Researcher: How does the starting nanobody sit on its target, a Tat pathway signal sequence domain protein from Neisseriaceae?

Target: MLKKLAILIAAASLATPALARDNWLGQAQEINKIQIGKRDPGARRMMIKSGTTPANRTVSYPVRLEAGKFYGFMADCDYECNEAKLTLTQNGQEIESFSQAENSSPMFSLRANRTGEYKLNYTITDCEKDRCAYSVEVYKGNREYDMNF

Starting nanobody: QVQLVETGGGLVQPGGSLRLSCTASGFDLYLYGINWVRQAPGKGLEWLSGILDALGLIYYADSVKGRFTISRDNAKNTLYLQMNSLQPDDTAVYFCAKTPFLPPPPTALSSGKTYWGQGTQVTVSS

A model of the two together, with the target as the first chain:
Amino acid sequence: MLKKLAILIAAASLATPALARDNWLGQAQEINKIQIGKRDPGARRMMIKSGTTPANRTVSYPVRLEAGKFYGFMADCDYECNEAKLTLTQNGQEIESFSQAENSSPMFSLRANRTGEYKLNYTITDCEKDRCAYSVEVYKGNREYDMNF
Amino acid sequence: QVQLVETGGGLVQPGGSLRLSCTASGFDLYLYGINWVRQAPGKGLEWLSGILDALGLIYYADSVKGRFTISRDNAKNTLYLQMNSLQPDDTAVYFCAKTPFLPPPPTALSSGKTYWGQGTQVTVSS
Repeated sequence: MLKKLAILIAAASLATPALARDNWLGQAQEINKIQIGKRDPGARRMMIKSGTTPANRTVSYPVRLEAGKFYGFMADCDYECNEAKLTLTQNGQEIESFSQAENSSPMFSLRANRTGEYKLNYTITDCEKDRCAYSVEVYKGNREYDMNF
Repeated sequence: QVQLVETGGGLVQPGGSLRLSCTASGFDLYLYGINWVRQAPGKGLEWLSGILDALGLIYYADSVKGRFTISRDNAKNTLYLQMNSLQPDDTAVYFCAKTPFLPPPPTALSSGKTYWGQGTQVTVSS
């Protein structure tokens, strides 16, 4: 047991560069997991989607939510991405949104009012190159929390 | 609001040592890339070292590896740079910088996503 713990400590030291992988999205995703785990220890990631997109083009993903359950939504983008927004809709109606100037990591949480299919809409609004890489994550958890961390 | 304040600069003789401090407010040092960067007179920015403690990442530029050591005290939200075997070529303004990425690419240091302290002068002279 102690050798396994020592190996995990050494592997964490050696594996940390692997998690970083010299890229922004990998580092952001691991930080998100740590932050969510501190605020809602029972939360689990139910969805992650990745891709590249030019600025001002919305990418949308269906997400099924259950009434009364708690969810966290977050997105990250690569280094050249300076601003992005994230919006949750149902039947064309906005349920929740995050858009702030010069903020490239939009996030929010909510308790779902209705069971059903929602649409998670992501738009990079400032990208210094033709296309920026991104990832969008949804966590299912046990409480609503302040996402400004 | 994000704020970084460097202290500990000064005049030191060649071969000497100096410890710089960077105190952060408005954010948790543990969760972000925090870096030491210097600018020598008439020269561009030179990245020296960075730490992203939550992910166990610590990096050094080859030019200072073995002489400089980055560390932190999370309870004080403070980053340190221990500088040993200082030489005249180490004379520069030393900055603490918050970056979203480690190691930062050169363009990151000039982008609006990098937050800077005011800098502290280190002078190595006889």

Modeller: Its CDR1 and CDR2 loops lie mainly against the target helix carrying Gln27, Ile31 and Gln35, while CDR3 reaches target Trp24 and Tyr79. All structures and outcomes here are computed, not measured. Numbering is sequential along each chain, and each round is compared with the parent sequence, the best design so far.

Researcher: L31F, Y32R and F101T alter Leu31, on target Gln35, Tyr32, without a steady partner, and Phe101, on target Trp24. Is binding kept, gained or lost?

Modeller: The prediction is a loss. No reliable pose emerges, so the cause is unclear.

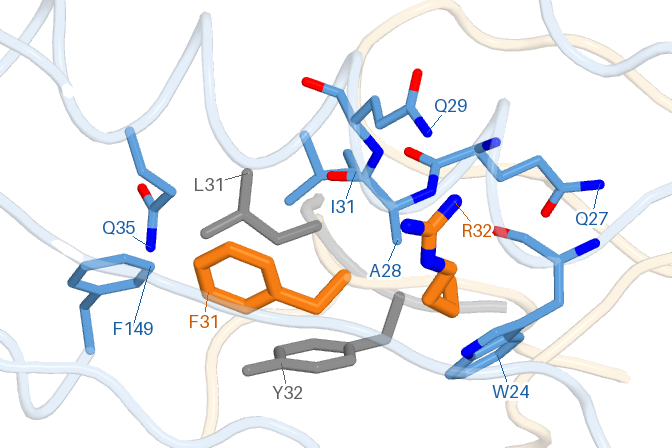
L31F and Y32R overlaid near target Ile31 and Gln35, with old side chains gray, new ones orange and target residues blue. Dashes in these pictures mark polar contacts in a single prediction; the discussion ignores those that don't recur across predictions.

Researcher: Are Y32M, F101G and A108T bad news? Phe101 rests on target Trp24, and Ala108 on target Tyr79.

Modeller: Yes, predicted binding falls, and the placement is uncertain. Disturbing two packing contacts together may be responsible.

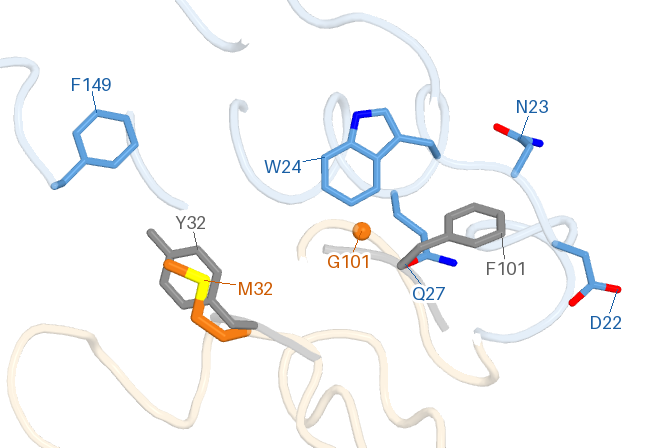
F101G and Y32M overlaid near target Trp24 and Gln27.

Researcher: Will Y32F, L55I and L102D strengthen engagement? Leu55 touches target Gln27 and Ile31, and Leu102's backbone hydrogen-bonds to that glutamine.

Modeller: No, it is expected to weaken, with no dependable pose. Burying aspartate's charge could be costly.

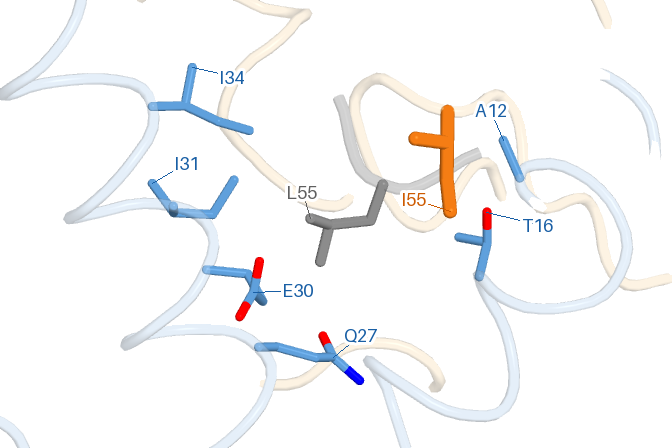
L55I overlaid near target Gln27 and Ile31.

Researcher: L55G, L57D and P105A replace contacts with the target's helix, Thr16 and Tyr79, respectively. Does binding hold?

Modeller: It likely drops. The pose is unresolved, but all three remove nonpolar surface, which may matter.

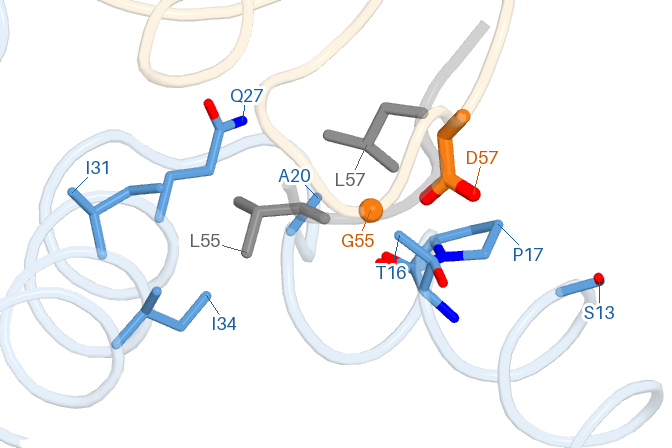
L55G and L57D overlaid near target Thr16 and Ile31.

Researcher: Do L31V, L55H and L102I hurt? The original leucines meet target Gln35, Ile31 and Gln27.

Modeller: Yes, modelled binding declines, without a trustworthy pose. Leucine's shape may suit this helix better.

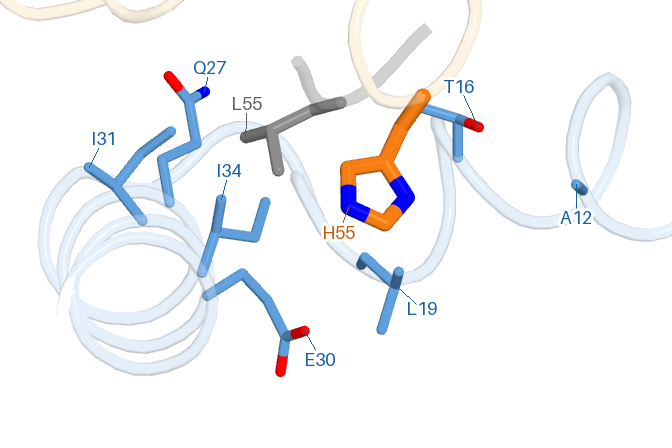
L55H overlaid near target Gln27 and Ile31.

Researcher: Will T107K, G112R and K113R tighten binding? Thr107 grazes target Tyr79, Gly112 has no steady partner, and Lys113 hydrogen-bonds to target Ser104 and the Cys81 backbone.

Modeller: Yes, predicted binding is far stronger, and this becomes the parent sequence. Arg112 lies against target Asn82 and forms a salt bridge with Asp126. Arg113 hydrogen-bonds to the backbone of target Cys77 and Asp78 and rests on Tyr79, while Lys107 brushes target Tyr79 and Glu80. The binder moves, bringing Leu52 onto target Gln27 and Leu55 onto target Glu30. Arginine's charge and multiple hydrogen-bond donors plausibly suit this acidic patch, though no substitution earns individual credit.

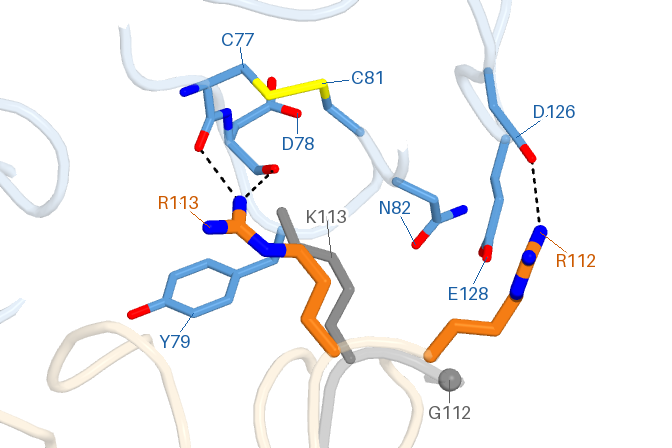
K113R and G112R near target Cys77, Asp78 and Asp126, with the old binder overlaid.

Researcher: With L52F, L55I and P105L, is binding gained or lost? Both leucines touch the target helix, and Pro105 now meets target Arg21.

Modeller: A large loss is predicted. In a shifted pose, Phe52 meets target Ile31, Ile55 retains target Glu30 and Ile31, and Leu105 reaches target Trp24. Binder positions 52 and 55 both leave target Gln27, perhaps outweighing Leu31's new backbone hydrogen bond to target Gln35.

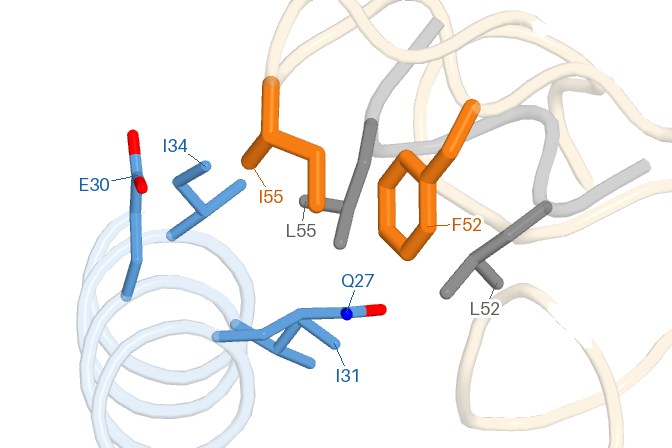
L55I and L52F near target Gln27, Glu30 and Ile31.

Researcher: Is L55F alone bad news? Leu55 nestles against target Gln27, Glu30 and Ile31.

Modeller: Yes, computed binding falls sharply, leaving no reliable pose. The rigid ring probably fits poorly there.

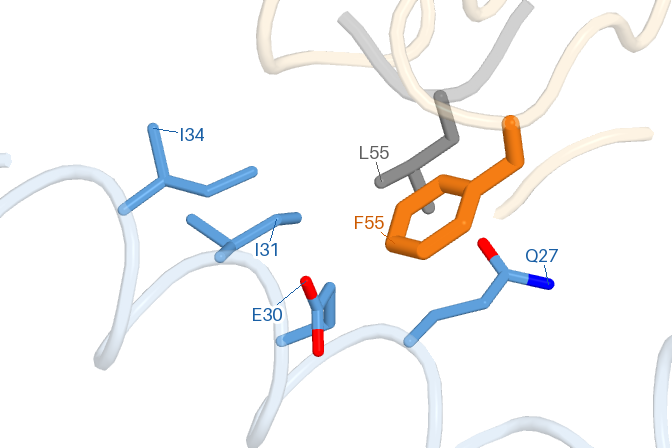
L55F near target Gln27, Glu30 and Ile31.

Researcher: Will L57M, Y59T and L102V bind more strongly? Leu57 and Leu102's backbone contact target Gln27, and Tyr59 touches target Pro17.

Modeller: No, less strongly, by prediction. Met57 keeps its contact, but Thr59 has no steady partner, Val102 lacks the hydrogen bond, and Leu52 slips off target Gln27. That thinner interface may explain it.

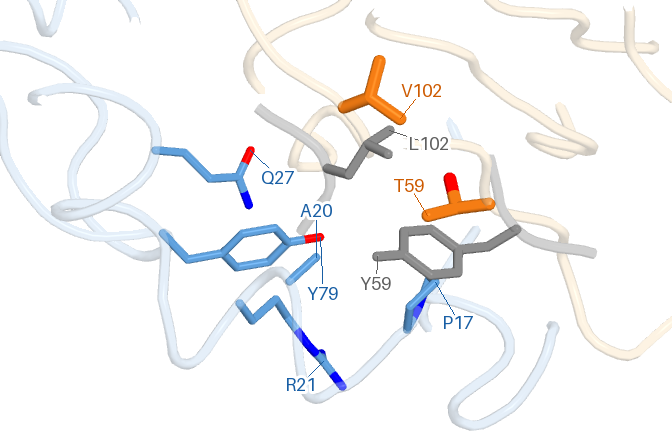
Y59T and L102V near target Pro17 and Gln27.

Researcher: Does A54K preserve binding? Ala54 only skims target Ile31 and Ile34.

Modeller: A steep loss is expected, with placement unresolved. A long, charged side chain probably sits badly beside those hydrophobic residues.

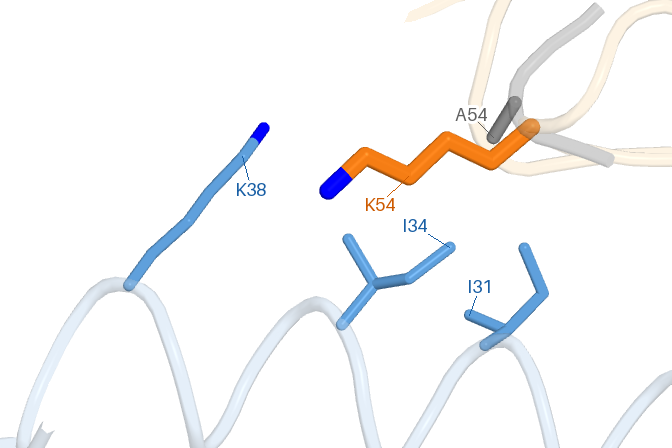
A54K overlaid near target Ile31, Ile34 and Lys38.

Researcher: Is P103W harmful? Pro103 leans on target Tyr79.

Modeller: Yes, predicted binding weakens. Trp103 meets target Trp24 instead, Arg113 gains a hydrogen bond to target Phe149's backbone, and Leu52 leaves target Gln27. The bulky ring may displace the binder.

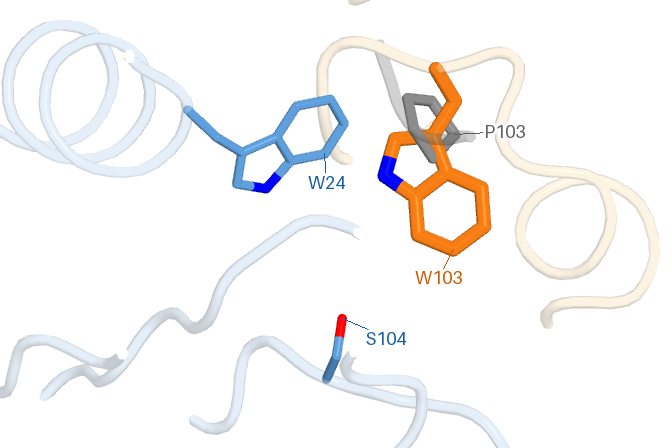
P103W near target Trp24 and Ser104, with the old binder overlaid.

Researcher: Will F101H, R112Y and R113T improve engagement? Phe101 covers target Trp24, Gln27 and Ala28, and the arginines contact the acidic patch.

Modeller: No, it is modelled as far weaker, with no credible pose. Losing both positive charges is a plausible cause, though not isolated.

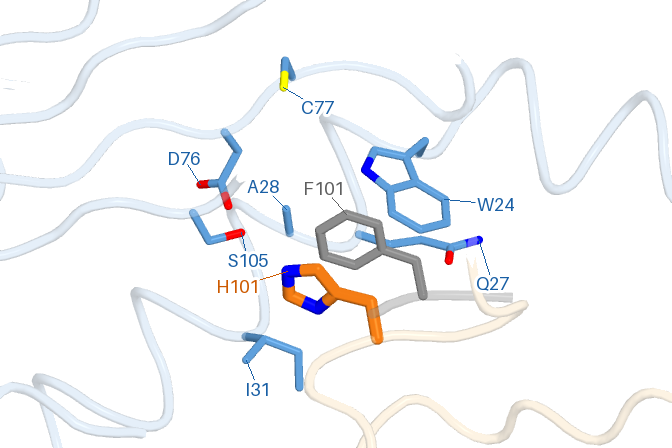
F101H near target Trp24, Gln27 and Ala28.

Researcher: How does binding fare with L52I, L57F and P103Q? The leucines touch target Gln27, and the proline target Tyr79.

Modeller: It likely drops heavily. Without a settled pose, contacts cannot say why.

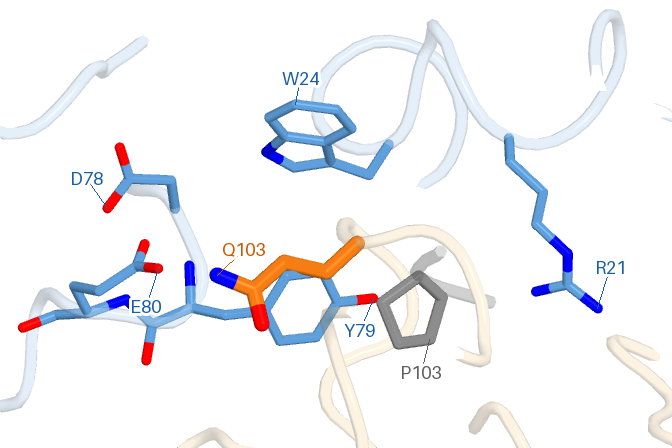
P103Q overlaid near target Trp24 and Tyr79.

Researcher: Is R113F bad news? Arg113 contacts the target's Cys77 and Asp78 backbone, plus Tyr79.

Modeller: Yes, very bad for predicted binding, and no firm pose remains. Phenylalanine can pack but offers neither charge nor side-chain hydrogen bonds, suggesting those matter here.

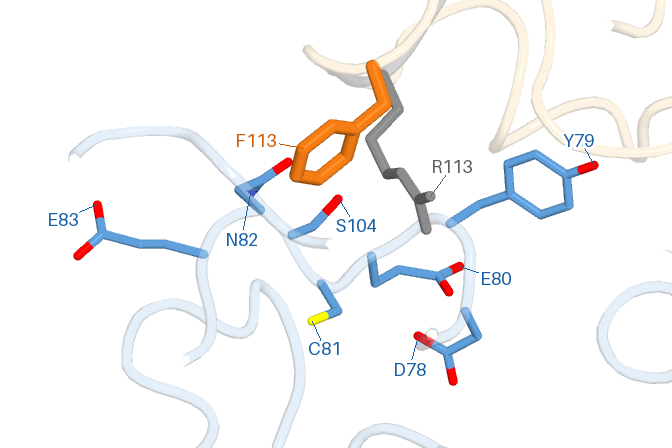
R113F overlaid near target Asp78 and Tyr79.

Researcher: Will L55D, L102Y and K107H strengthen binding? The leucines contact the target helix, and Lys107 grazes target Tyr79 and Glu80.

Modeller: No, much weaker binding is expected, with uncertain placement. Among other possibilities, Asp55 could sacrifice packing and repel target Glu30.

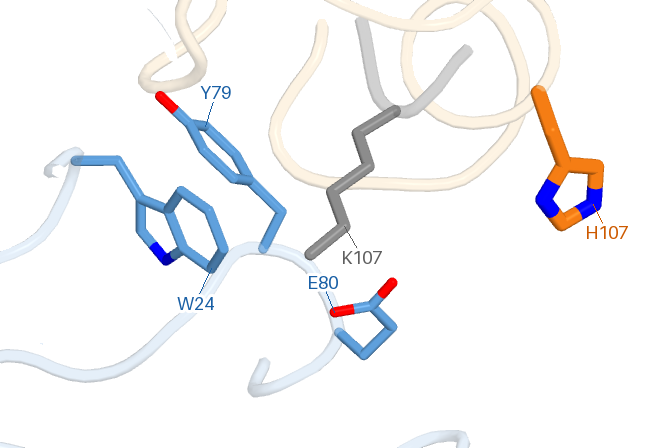
K107H overlaid near target Tyr79 and Glu80.

Researcher: Does F101G alone keep, gain or lose binding? It removes the ring lying against target Trp24, Gln27 and Ala28.

Modeller: A gain is predicted, making this the parent sequence. Gly101 just brushes target Trp24 and Gln27, and Pro100 settles onto that tryptophan, although Leu52 loses its contact. Removing bulk may let CDR3 seat better. The second round included F101G too, but with other substitutions and a different parent sequence.

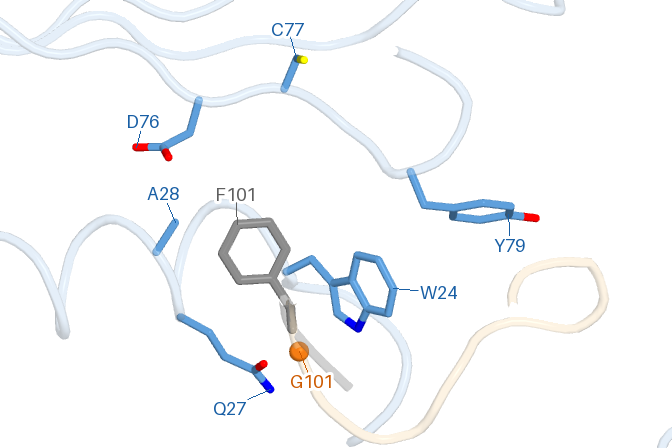
F101G near target Trp24, Gln27 and Ala28.

Researcher: Are A54M, S110W and S111T damaging? Ala54 skims target Ile34, Ser110 has no steady partner, and Ser111 hydrogen-bonds to target Tyr79's backbone.

Modeller: Yes, computed binding suffers greatly, and the pose is undetermined. All three add bulk, so crowding is possible.

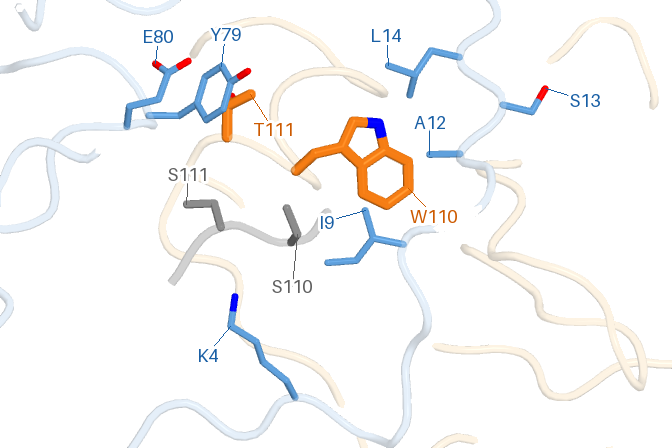
S111T and S110W overlaid near target Tyr79 and Glu80.

Researcher: Will P103G, P106E and A108I engage more strongly? Pro103 now touches target Thr16 and makes a backbone hydrogen bond to target Trp24. Pro106 lacks steady contacts, and Ala108 meets target Trp24 and Tyr79.

Modeller: Yes, more strongly in the prediction, so all three are kept. Gly103 forms a backbone-to-backbone hydrogen bond with target Arg21, Glu106 has no steady partner, and Ile108 grazes target Trp24. Leu52 regains target Gln27, and Leu55 and Leu57 reach target Leu19, while Pro105, Ser111 and Arg113 lose contacts with target Tyr79. Replacing two prolines may free the loop to rearrange.

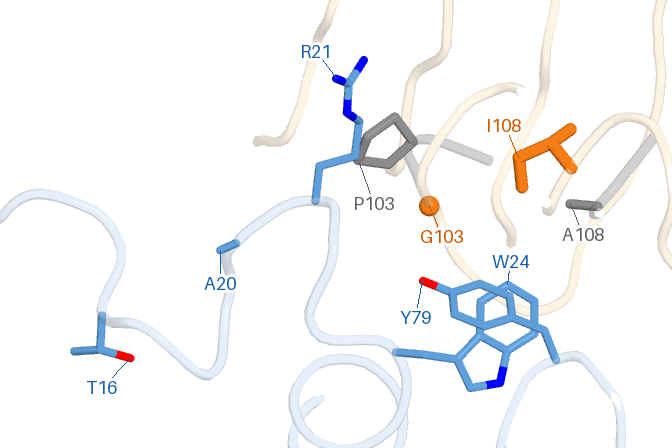
P103G and A108I near target Arg21, Trp24 and Tyr79.

Researcher: Which design is best overall?

Modeller: The one carrying F101G, P103G, P106E, T107K, A108I, G112R and K113R. It has a confidently modelled interface and is predicted to bind far better than the start.

Its sequence: QVQLVETGGGLVQPGGSLRLSCTASGFDLYLYGINWVRQAPGKGLEWLSGILDALGLIYYADSVKGRFTISRDNAKNTLYLQMNSLQPDDTAVYFCAKTPGLGPPEKILSSRRTYWGQGTQVTVSS

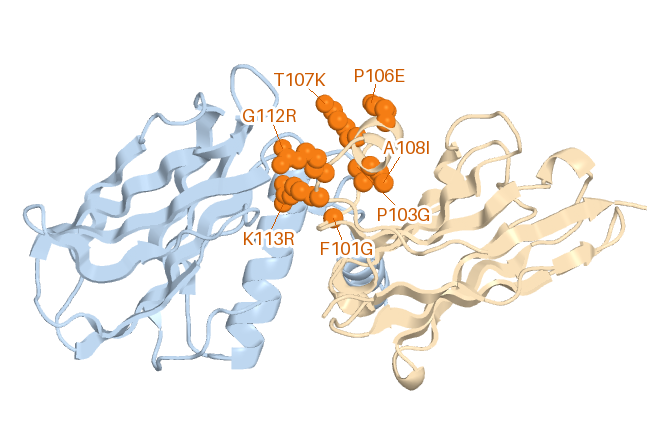
The final complex, with the target pale blue, the binder pale orange and side chains differing from the start as orange spheres.

Researcher: What does this target want from a binder?

Modeller: The predictions favor positive CDR3 side chains facing the acidic patch. Lys107 forms a salt bridge with target Glu80, and Arg112 with target Glu102, Asp126 and Glu128. Arg113 rests on target Trp24 and hydrogen-bonds to target Ser104 and the backbone of Cys77, Asp78 and Cys81.

They also favor leucines at binder positions 31, 52, 55 and 57 against the target's helical surface, with Tyr59 on target Arg21. Glycines at 101 and 103 appear to suit a loop that holds Pro100 on target Trp24, Leu102's backbone on target Gln27, and Pro104 on target Asp22 and Tyr79.

The clearest things to avoid, each predicted to weaken binding alone, are phenylalanine at binder position 55 or 113, lysine at 54 and tryptophan at 103.